Biochemist: The target is the RRM domain of RNA-binding protein 44 from Danio rerio: SLLCITCLPGNITEHEVLLWFEKYNPTNVCISAFSNNTRAAIVYLKSYIDAKAAVEDLNGRSLQGHAVQVVHLSG

The starting nanobody is: EVQLQASGGGLVQPGGSLRLSCAASGITLSDYIGSWYRQAPGKQREVVATIYFKDFILYQDSVEGRFTISRDMAKNTVYLQMNSLKPEDTAVYFCNALRIGDTKENYWGQGTQVTVSS

This is the structural model for those sequences.
Amino acid sequence: SLLCITCLPGNITEHEVLLWFEKYNPTNVCISAFSNNTRAAIVYLKSYIDAKAAVEDLNGRSLQGHAVQVVHLSG
Amino acid sequence: EVQLQASGGGLVQPGGSLRLSCAASGITLSDYIGSWYRQAPGKQREVVATIYFKDFILYQDSVEGRFTISRDMAKNTVYLQMNSLKPEDTAVYFCNALRIGDTKENYWGQGTQVTVSS
Repeated sequence: SLLCITCLPGNITEHEVLLWFEKYNPTNVCISAFSNNTRAAIVYLKSYIDAKAAVEDLNGRSLQGHAVQVVHLSG
Repeated sequence: EVQLQASGGGLVQPGGSLRLSCAASGITLSDYIGSWYRQAPGKQREVVATIYFKDFILYQDSVEGRFTISRDMAKNTVYLQMNSLKPEDTAVYFCNALRIGDTKENYWGQGTQVTVSS
């Protein structure tokens, strides 16, 4: 399962994204889109159940003052 | 061997339009996340547009409403339609294909120059 996370802080690192998702057992991440003030990331999770739980828990949460969006990409 | 062939660049006046194409061989683009990046002289490469599965699309703020990313699965090609071009859009444009799972596969095309000048 792949998640897209948008509105991340502009200085966010892959390690920080993995830590933020650690409860849901992420196995890979790529920061795939950039703007001056925000970043987007793709997170891979093996478990569909973990991916659904991550969206329900994390979508709309604040990270370093940014309200992030978490979208489940089908696949 | 995987190859991404970017084309469609050129010289255009402000307000003009161009359509960039990125044809892939060695991979099936439907399995990949497709992106266009650009790099102006002396600047870092930046993402312009990304098309994900089921056509979930993100654009850089400065191009939203003017550029449209799309893909044609039958032609194994990703496009960037660029309208209302501005001098600040002048850059070398690169296409990218990314697949992420247990491993990462990340492929880049050669650049195509876009120059917007009066």

Structural biologist: All structures and outcomes here come from computed models of the complex, not from measurements.

Biochemist: Numbering each chain sequentially, what does Tyr52Asn do in the binder's CDR2?

Structural biologist: Tyr52 packs against the target's Cys4, Ile42 and Leu73 and hydrogen-bonds to Ser32. The candidate ranks far lower than the starting design, our reference, and has no reliable pose. Asparagine is probably too small and polar for that hydrophobic patch.

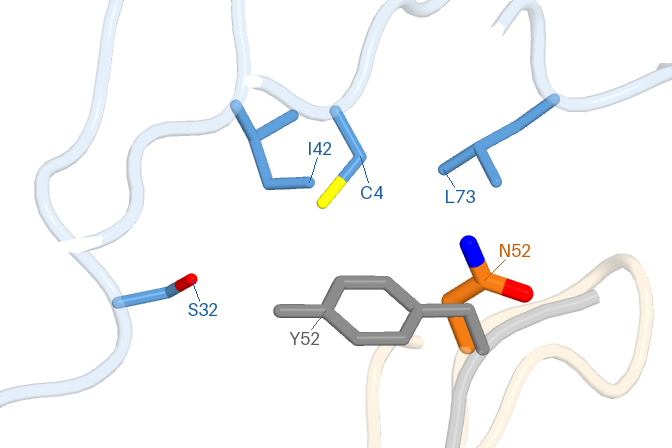
Tyr52Asn is overlaid on the reference pose by target Cys4, Ser32, Ile42 and Leu73, with the old side chain gray, the new orange and the target blue. Throughout, dashed lines are the polar contacts of just the one model drawn; the description keeps to bonds found in a majority of the models.

Biochemist: And Ile33Tyr, in CDR1?

Structural biologist: Ile33 rests on the target's Ile42. Tyrosine makes a much poorer predicted binder, with uncertain placement. The ring may be too bulky here.

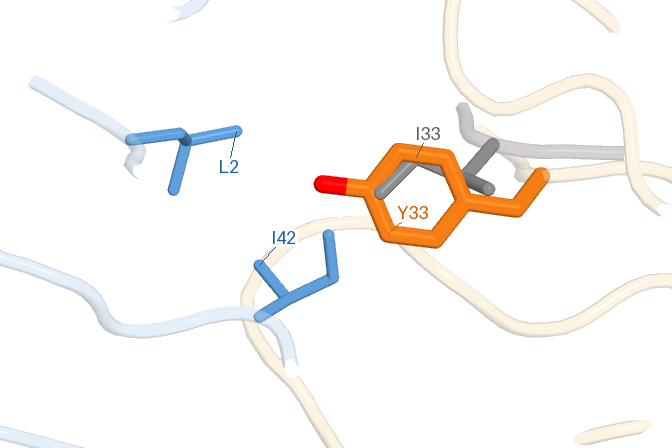
Ile33Tyr is shown with target Leu2 and Ile42.

Biochemist: What about Lys104Thr, in CDR3?

Structural biologist: Lys104 forms a salt bridge with the target's Glu14, lies against Asn28 and Cys30, and hydrogen-bonds to the Val29 backbone. The edit is predicted to weaken binding sharply. No dependable pose emerges, plausibly because threonine lacks lysine's reach and charge.

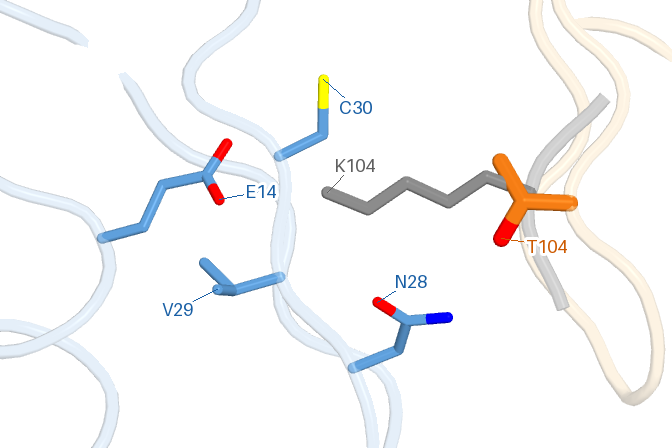
Lys104Thr is overlaid on the reference pose near target Glu14, Asn28, Val29 and Cys30.

Biochemist: How does Ile100Leu fare, in the same loop?

Structural biologist: Ile100 sits against the target's Leu2, Asn28, Val29 and Ile42. This candidate ranks higher and becomes the reference. Leucine keeps those neighbors and adds Cys30, Val43 and Tyr44. Branching farther from the backbone seems to fit this stretch of sheet better.

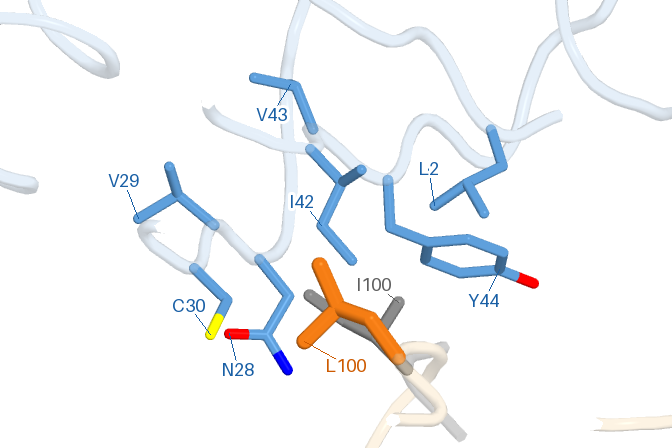
Ile100Leu is shown among target Leu2, Asn28, Val29, Cys30, Ile42, Val43 and Tyr44.

Biochemist: What happens with Tyr59Phe, in CDR2?

Structural biologist: Tyr59 has no consistent contact with the target. The ranking is about the same, so the reference keeps tyrosine. Phenylalanine makes no lasting contact either, and the hydroxyl appears to matter little.

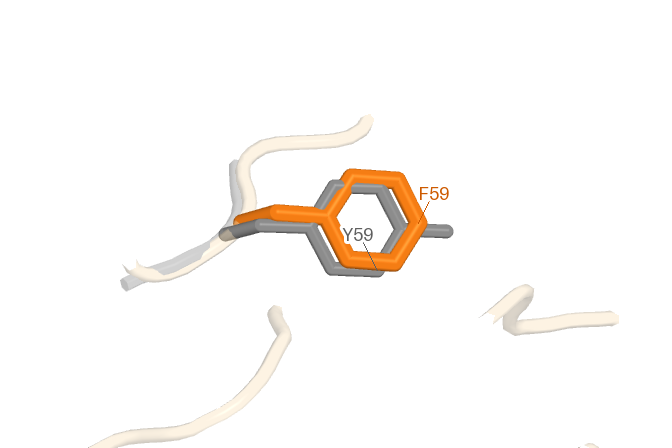
Tyr59Phe is shown with no target residue close enough to draw.

Biochemist: And Asp102Glu, in CDR3?

Structural biologist: Asp102 makes a salt bridge with the target's Lys46 and a backbone hydrogen bond to Asn28. The edit is expected to enhance affinity and joins Leu100 in the reference. Glutamate keeps the hydrogen bond and leans on Tyr44, though the salt bridge is gone. Packing by the longer side chain may explain the gain.

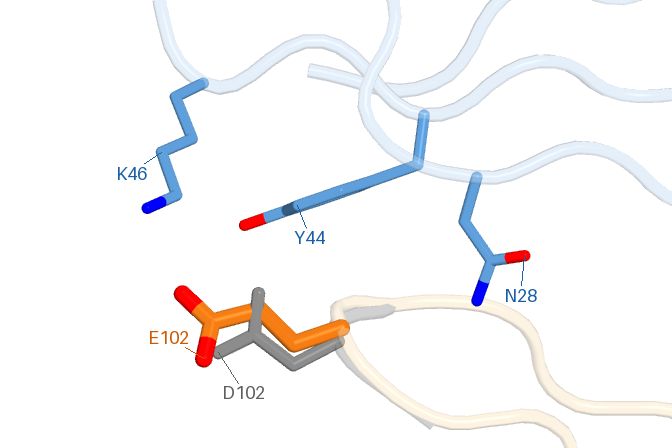
Asp102Glu is shown with target Asn28, Tyr44 and Lys46.

Biochemist: What does Phe56Asp do in CDR2?

Structural biologist: Phe56 covers the target's Cys4 and Leu73. The candidate ranks far worse and cannot be placed with confidence. A short, charged side chain is probably a poor partner for these nonpolar residues.

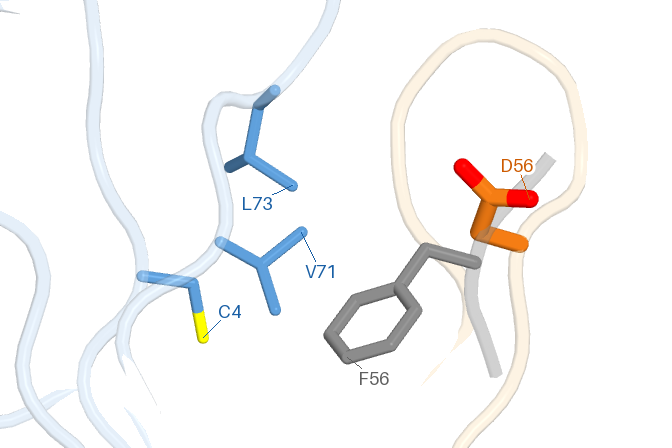
Phe56Asp is overlaid on the reference pose beside target Cys4, Val71 and Leu73.

Biochemist: How about Leu100Thr?

Structural biologist: Leu100 spans the target's Leu2, Asn28 to Cys30, and Ile42 to Tyr44. Threonine is expected to reduce affinity greatly. It retains only Leu2, although the binder's Lys104 gains contact with Asn28. It looks too short and polar to fill the site.

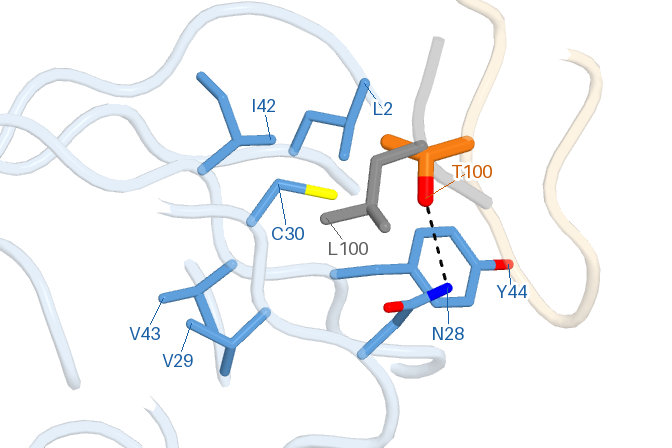
Leu100Thr is shown with target Leu2, Asn28, Val29, Cys30, Ile42, Val43 and Tyr44.

Biochemist: And Phe53His, in CDR2?

Structural biologist: Phe53 touches the target's Leu2. Histidine gives a better predicted binder and is carried into the reference alongside Leu100 and Glu102. It lies against Leu73 and Ser74 instead, while the binder's Glu102 picks up packing with Lys46. A smaller, more polar ring may suit this partly polar spot.

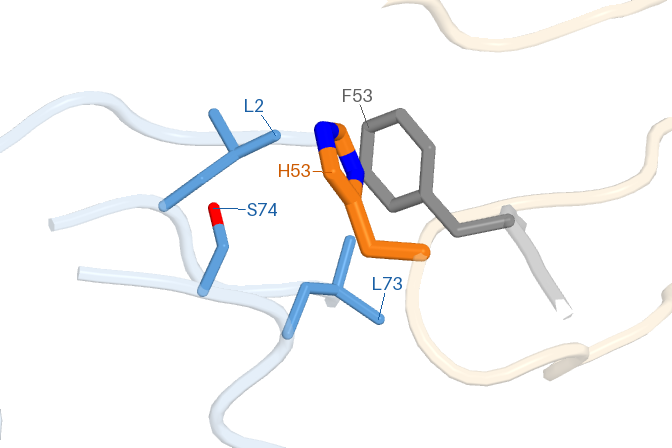
Phe53His is shown with target Leu2, Leu73 and Ser74.

Biochemist: What comes of Leu58Tyr, also in CDR2?

Structural biologist: Leu58 nestles against the target's Thr6 and Phe34. The candidate ranks much lower. Tyrosine finds no stable contact, and the pose shifts. The binder's Tyr52 trades Ile42 for Leu2, and His53 leaves Leu73 and Ser74 for Gly75. Despite a new hydrogen bond from binder Asp55 to Ser74, the ring seems to fit badly.

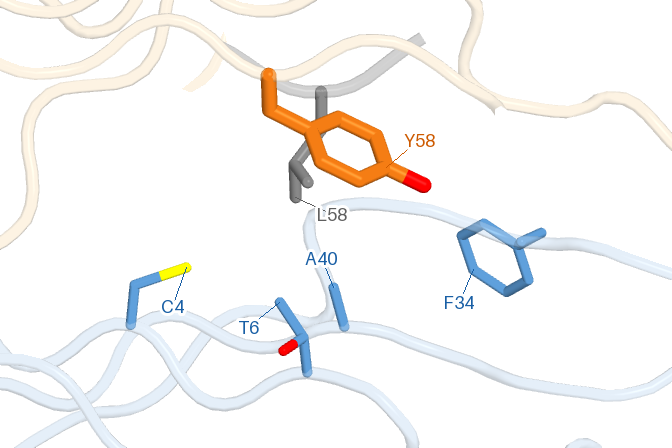
Leu58Tyr is shown with target Cys4, Thr6, Phe34 and Ala40.

Biochemist: And Leu98Tyr, in CDR3?

Structural biologist: Leu98 only grazes the target's Cys30 and Ile42. The edit is predicted to weaken binding substantially. Tyrosine has no steady partner on the target, the binder's Ile33 loses Ile42, and Glu102 loses a hydrogen bond to Thr27. The added bulk may unsettle neighboring loops.

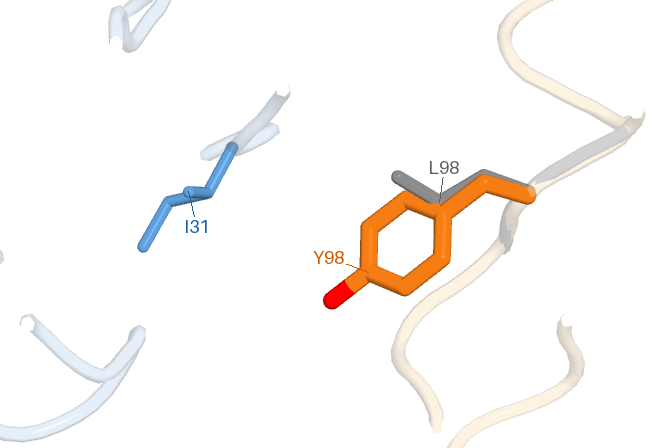
Leu98Tyr is shown near target Ile31, with the old binder overlaid on the new pose.

Biochemist: What about Tyr59Leu?

Structural biologist: In this reference, Tyr59 just brushes the target's Phe34. The candidate is a far poorer predicted binder. Leucine brushes Phe34 too, so direct contact does not explain it. Other contacts rearrange, with binder Tyr52 losing Ile42 and His53 losing Leu73 and Ser74. Since phenylalanine is tolerated, an aromatic ring may support CDR2's shape.

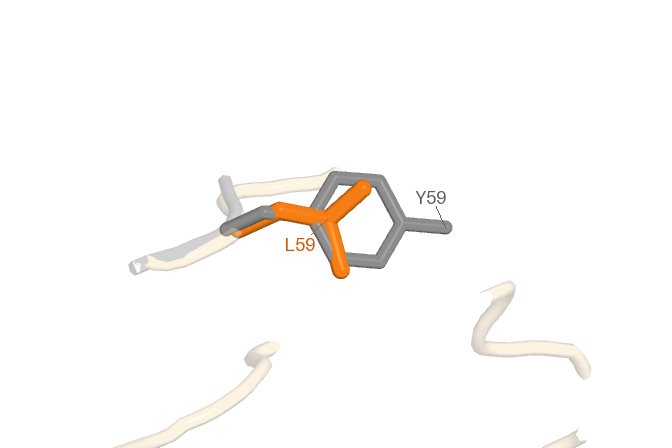
Tyr59Leu is shown with the old binder overlaid on the new pose and no target residue close enough to draw.

Biochemist: How does Leu100Ile do, restoring the starting residue?

Structural biologist: Leu100 now contacts the target's Leu2, Asn28, Val29, Ile42 and Tyr44. The reversion ranks far worse. Isoleucine gains Cys30 but misses Tyr44. The binder's Lys104 regains its Glu14 salt bridge, yet His53 loses Leu73, and hydrogen bonds from Asp61 to Phe34 and Glu102 to Thr27 disappear. The branch point again seems important.

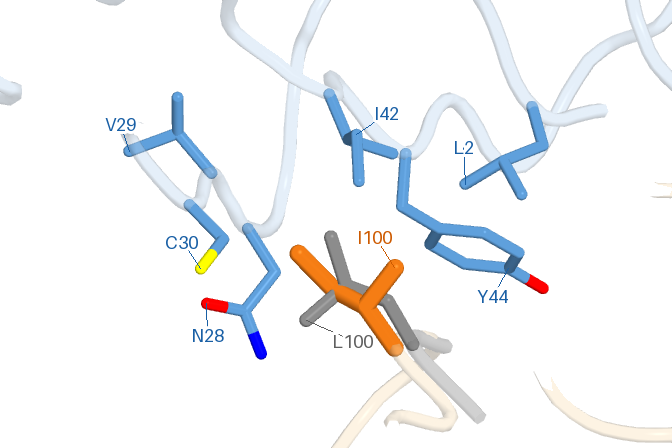
Leu100Ile is shown with target Leu2, Asn28, Val29, Cys30, Ile42 and Tyr44.

Biochemist: And Leu58Glu?

Structural biologist: This replaces the leucine against the target's Thr6 and Phe34, and is expected to reduce affinity markedly. Glutamate keeps Phe34 and hydrogen-bonds to Ser32, but gives up Thr6. Among other changes, binder Ile33 loses Ile42 and Tyr52 loses Leu73. Together with the tyrosine result, this suggests a site suited to a medium-sized nonpolar side chain.

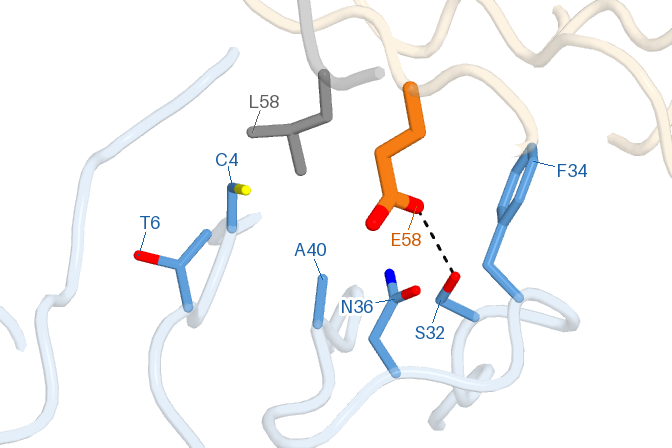
Leu58Glu is shown with target Thr6, Ser32, Phe34 and Ala40.

Biochemist: What does Leu98Asp do?

Structural biologist: Leu98 has only that light contact with the target's Cys30 and Ile42. With aspartate the candidate ranks far lower, and its pose is unreliable. A charge may be costly in these nonpolar surroundings.

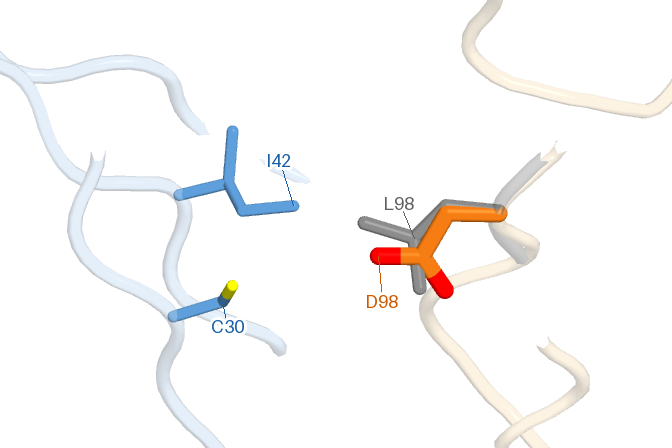
Leu98Asp is overlaid on the reference pose near target Cys30 and Ile42.

Biochemist: How about Leu100Tyr?

Structural biologist: The leucine lies among the target's Leu2, Asn28, Val29, Ile42 and Tyr44. Tyrosine yields a much poorer predicted binder. It keeps those neighbors, adds Cys30 and hydrogen-bonds to the Val29 backbone, but the binder's Glu102 loses its hydrogen bonds to Thr27 and Asn28. The ring may push the loop out of position, so more contact need not mean a better fit.

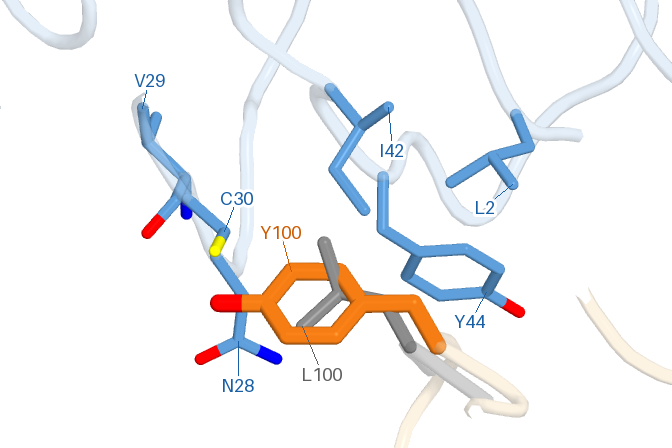
Leu100Tyr is shown with target Leu2, Asn28, Val29, Cys30, Ile42 and Tyr44.

Biochemist: And Leu98Arg?

Structural biologist: Again the edit removes a leucine at the fringe of the target's Cys30 and Ile42. It is predicted to weaken binding considerably. Arginine packs against Cys30, but amid other rearrangements binder Tyr52 loses Ile42, His53 loses Leu73 and Leu100 loses Asn28. With tyrosine and aspartate also ranking worse, Leu98 probably helps seat its neighbors.

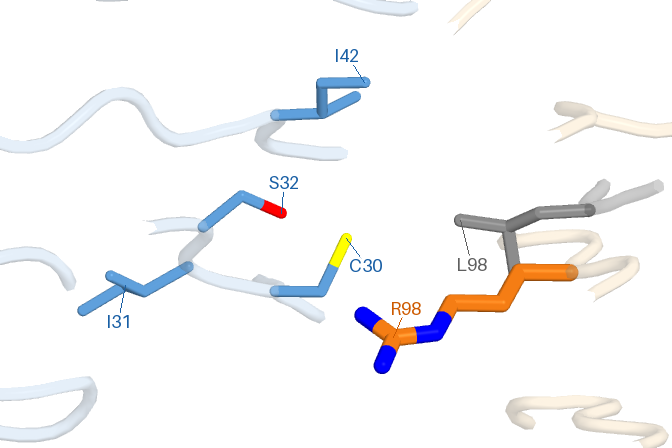
Leu98Arg is shown with target Cys30, Ile31, Ser32 and Ile42.

Biochemist: Which design comes out best overall?

Structural biologist: Phe53His/Ile100Leu/Asp102Glu ranks far higher than the start and has a confidently predicted interface. Its sequence is: EVQLQASGGGLVQPGGSLRLSCAASGITLSDYIGSWYRQAPGKQREVVATIYHKDFILYQDSVEGRFTISRDMAKNTVYLQMNSLKPEDTAVYFCNALRLGETKENYWGQGTQVTVSS

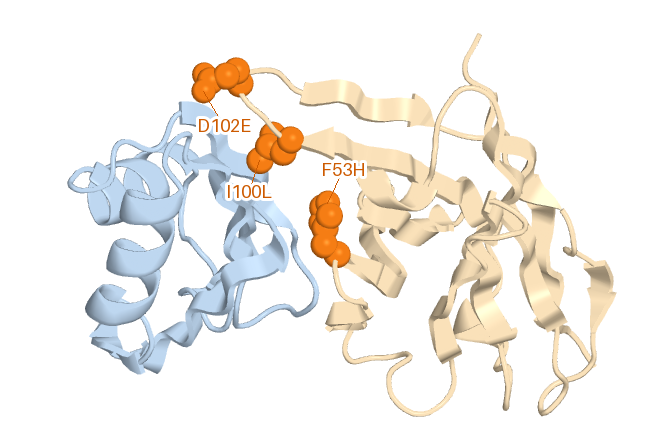
The final complex is shown with the target pale blue, the binder pale orange and the side chains that differ from the start as orange spheres.

Biochemist: So what does this target want from a binder?

Structural biologist: The predictions favor well-fitted hydrophobic cover for its sheet. On the binder, that means aromatic Tyr52 and Phe56 over the target's Cys4, Ile42 and Leu73, compact Ile33 on Ile42, and Leu58 against Thr6 and Phe34. Position 100 prefers leucine, reaching from Leu2 to Tyr44, over isoleucine, threonine or tyrosine.

Around that core, they favor binder His53 by the target's Leu73 and Ser74, and Glu102, which hydrogen-bonds to Thr27 and Asn28 and packs against Tyr44 and Lys46. Lysine is preferred to threonine at binder position 104, though its salt bridge does not persist in the final model. Leu98 and an aromatic residue at 59 seem worth keeping despite scant contact.

On the binder, they disfavor small polar replacements at 52, 56 and 100, charges at 58 and 98, and bulky tyrosine at 33, 58, 98 and 100.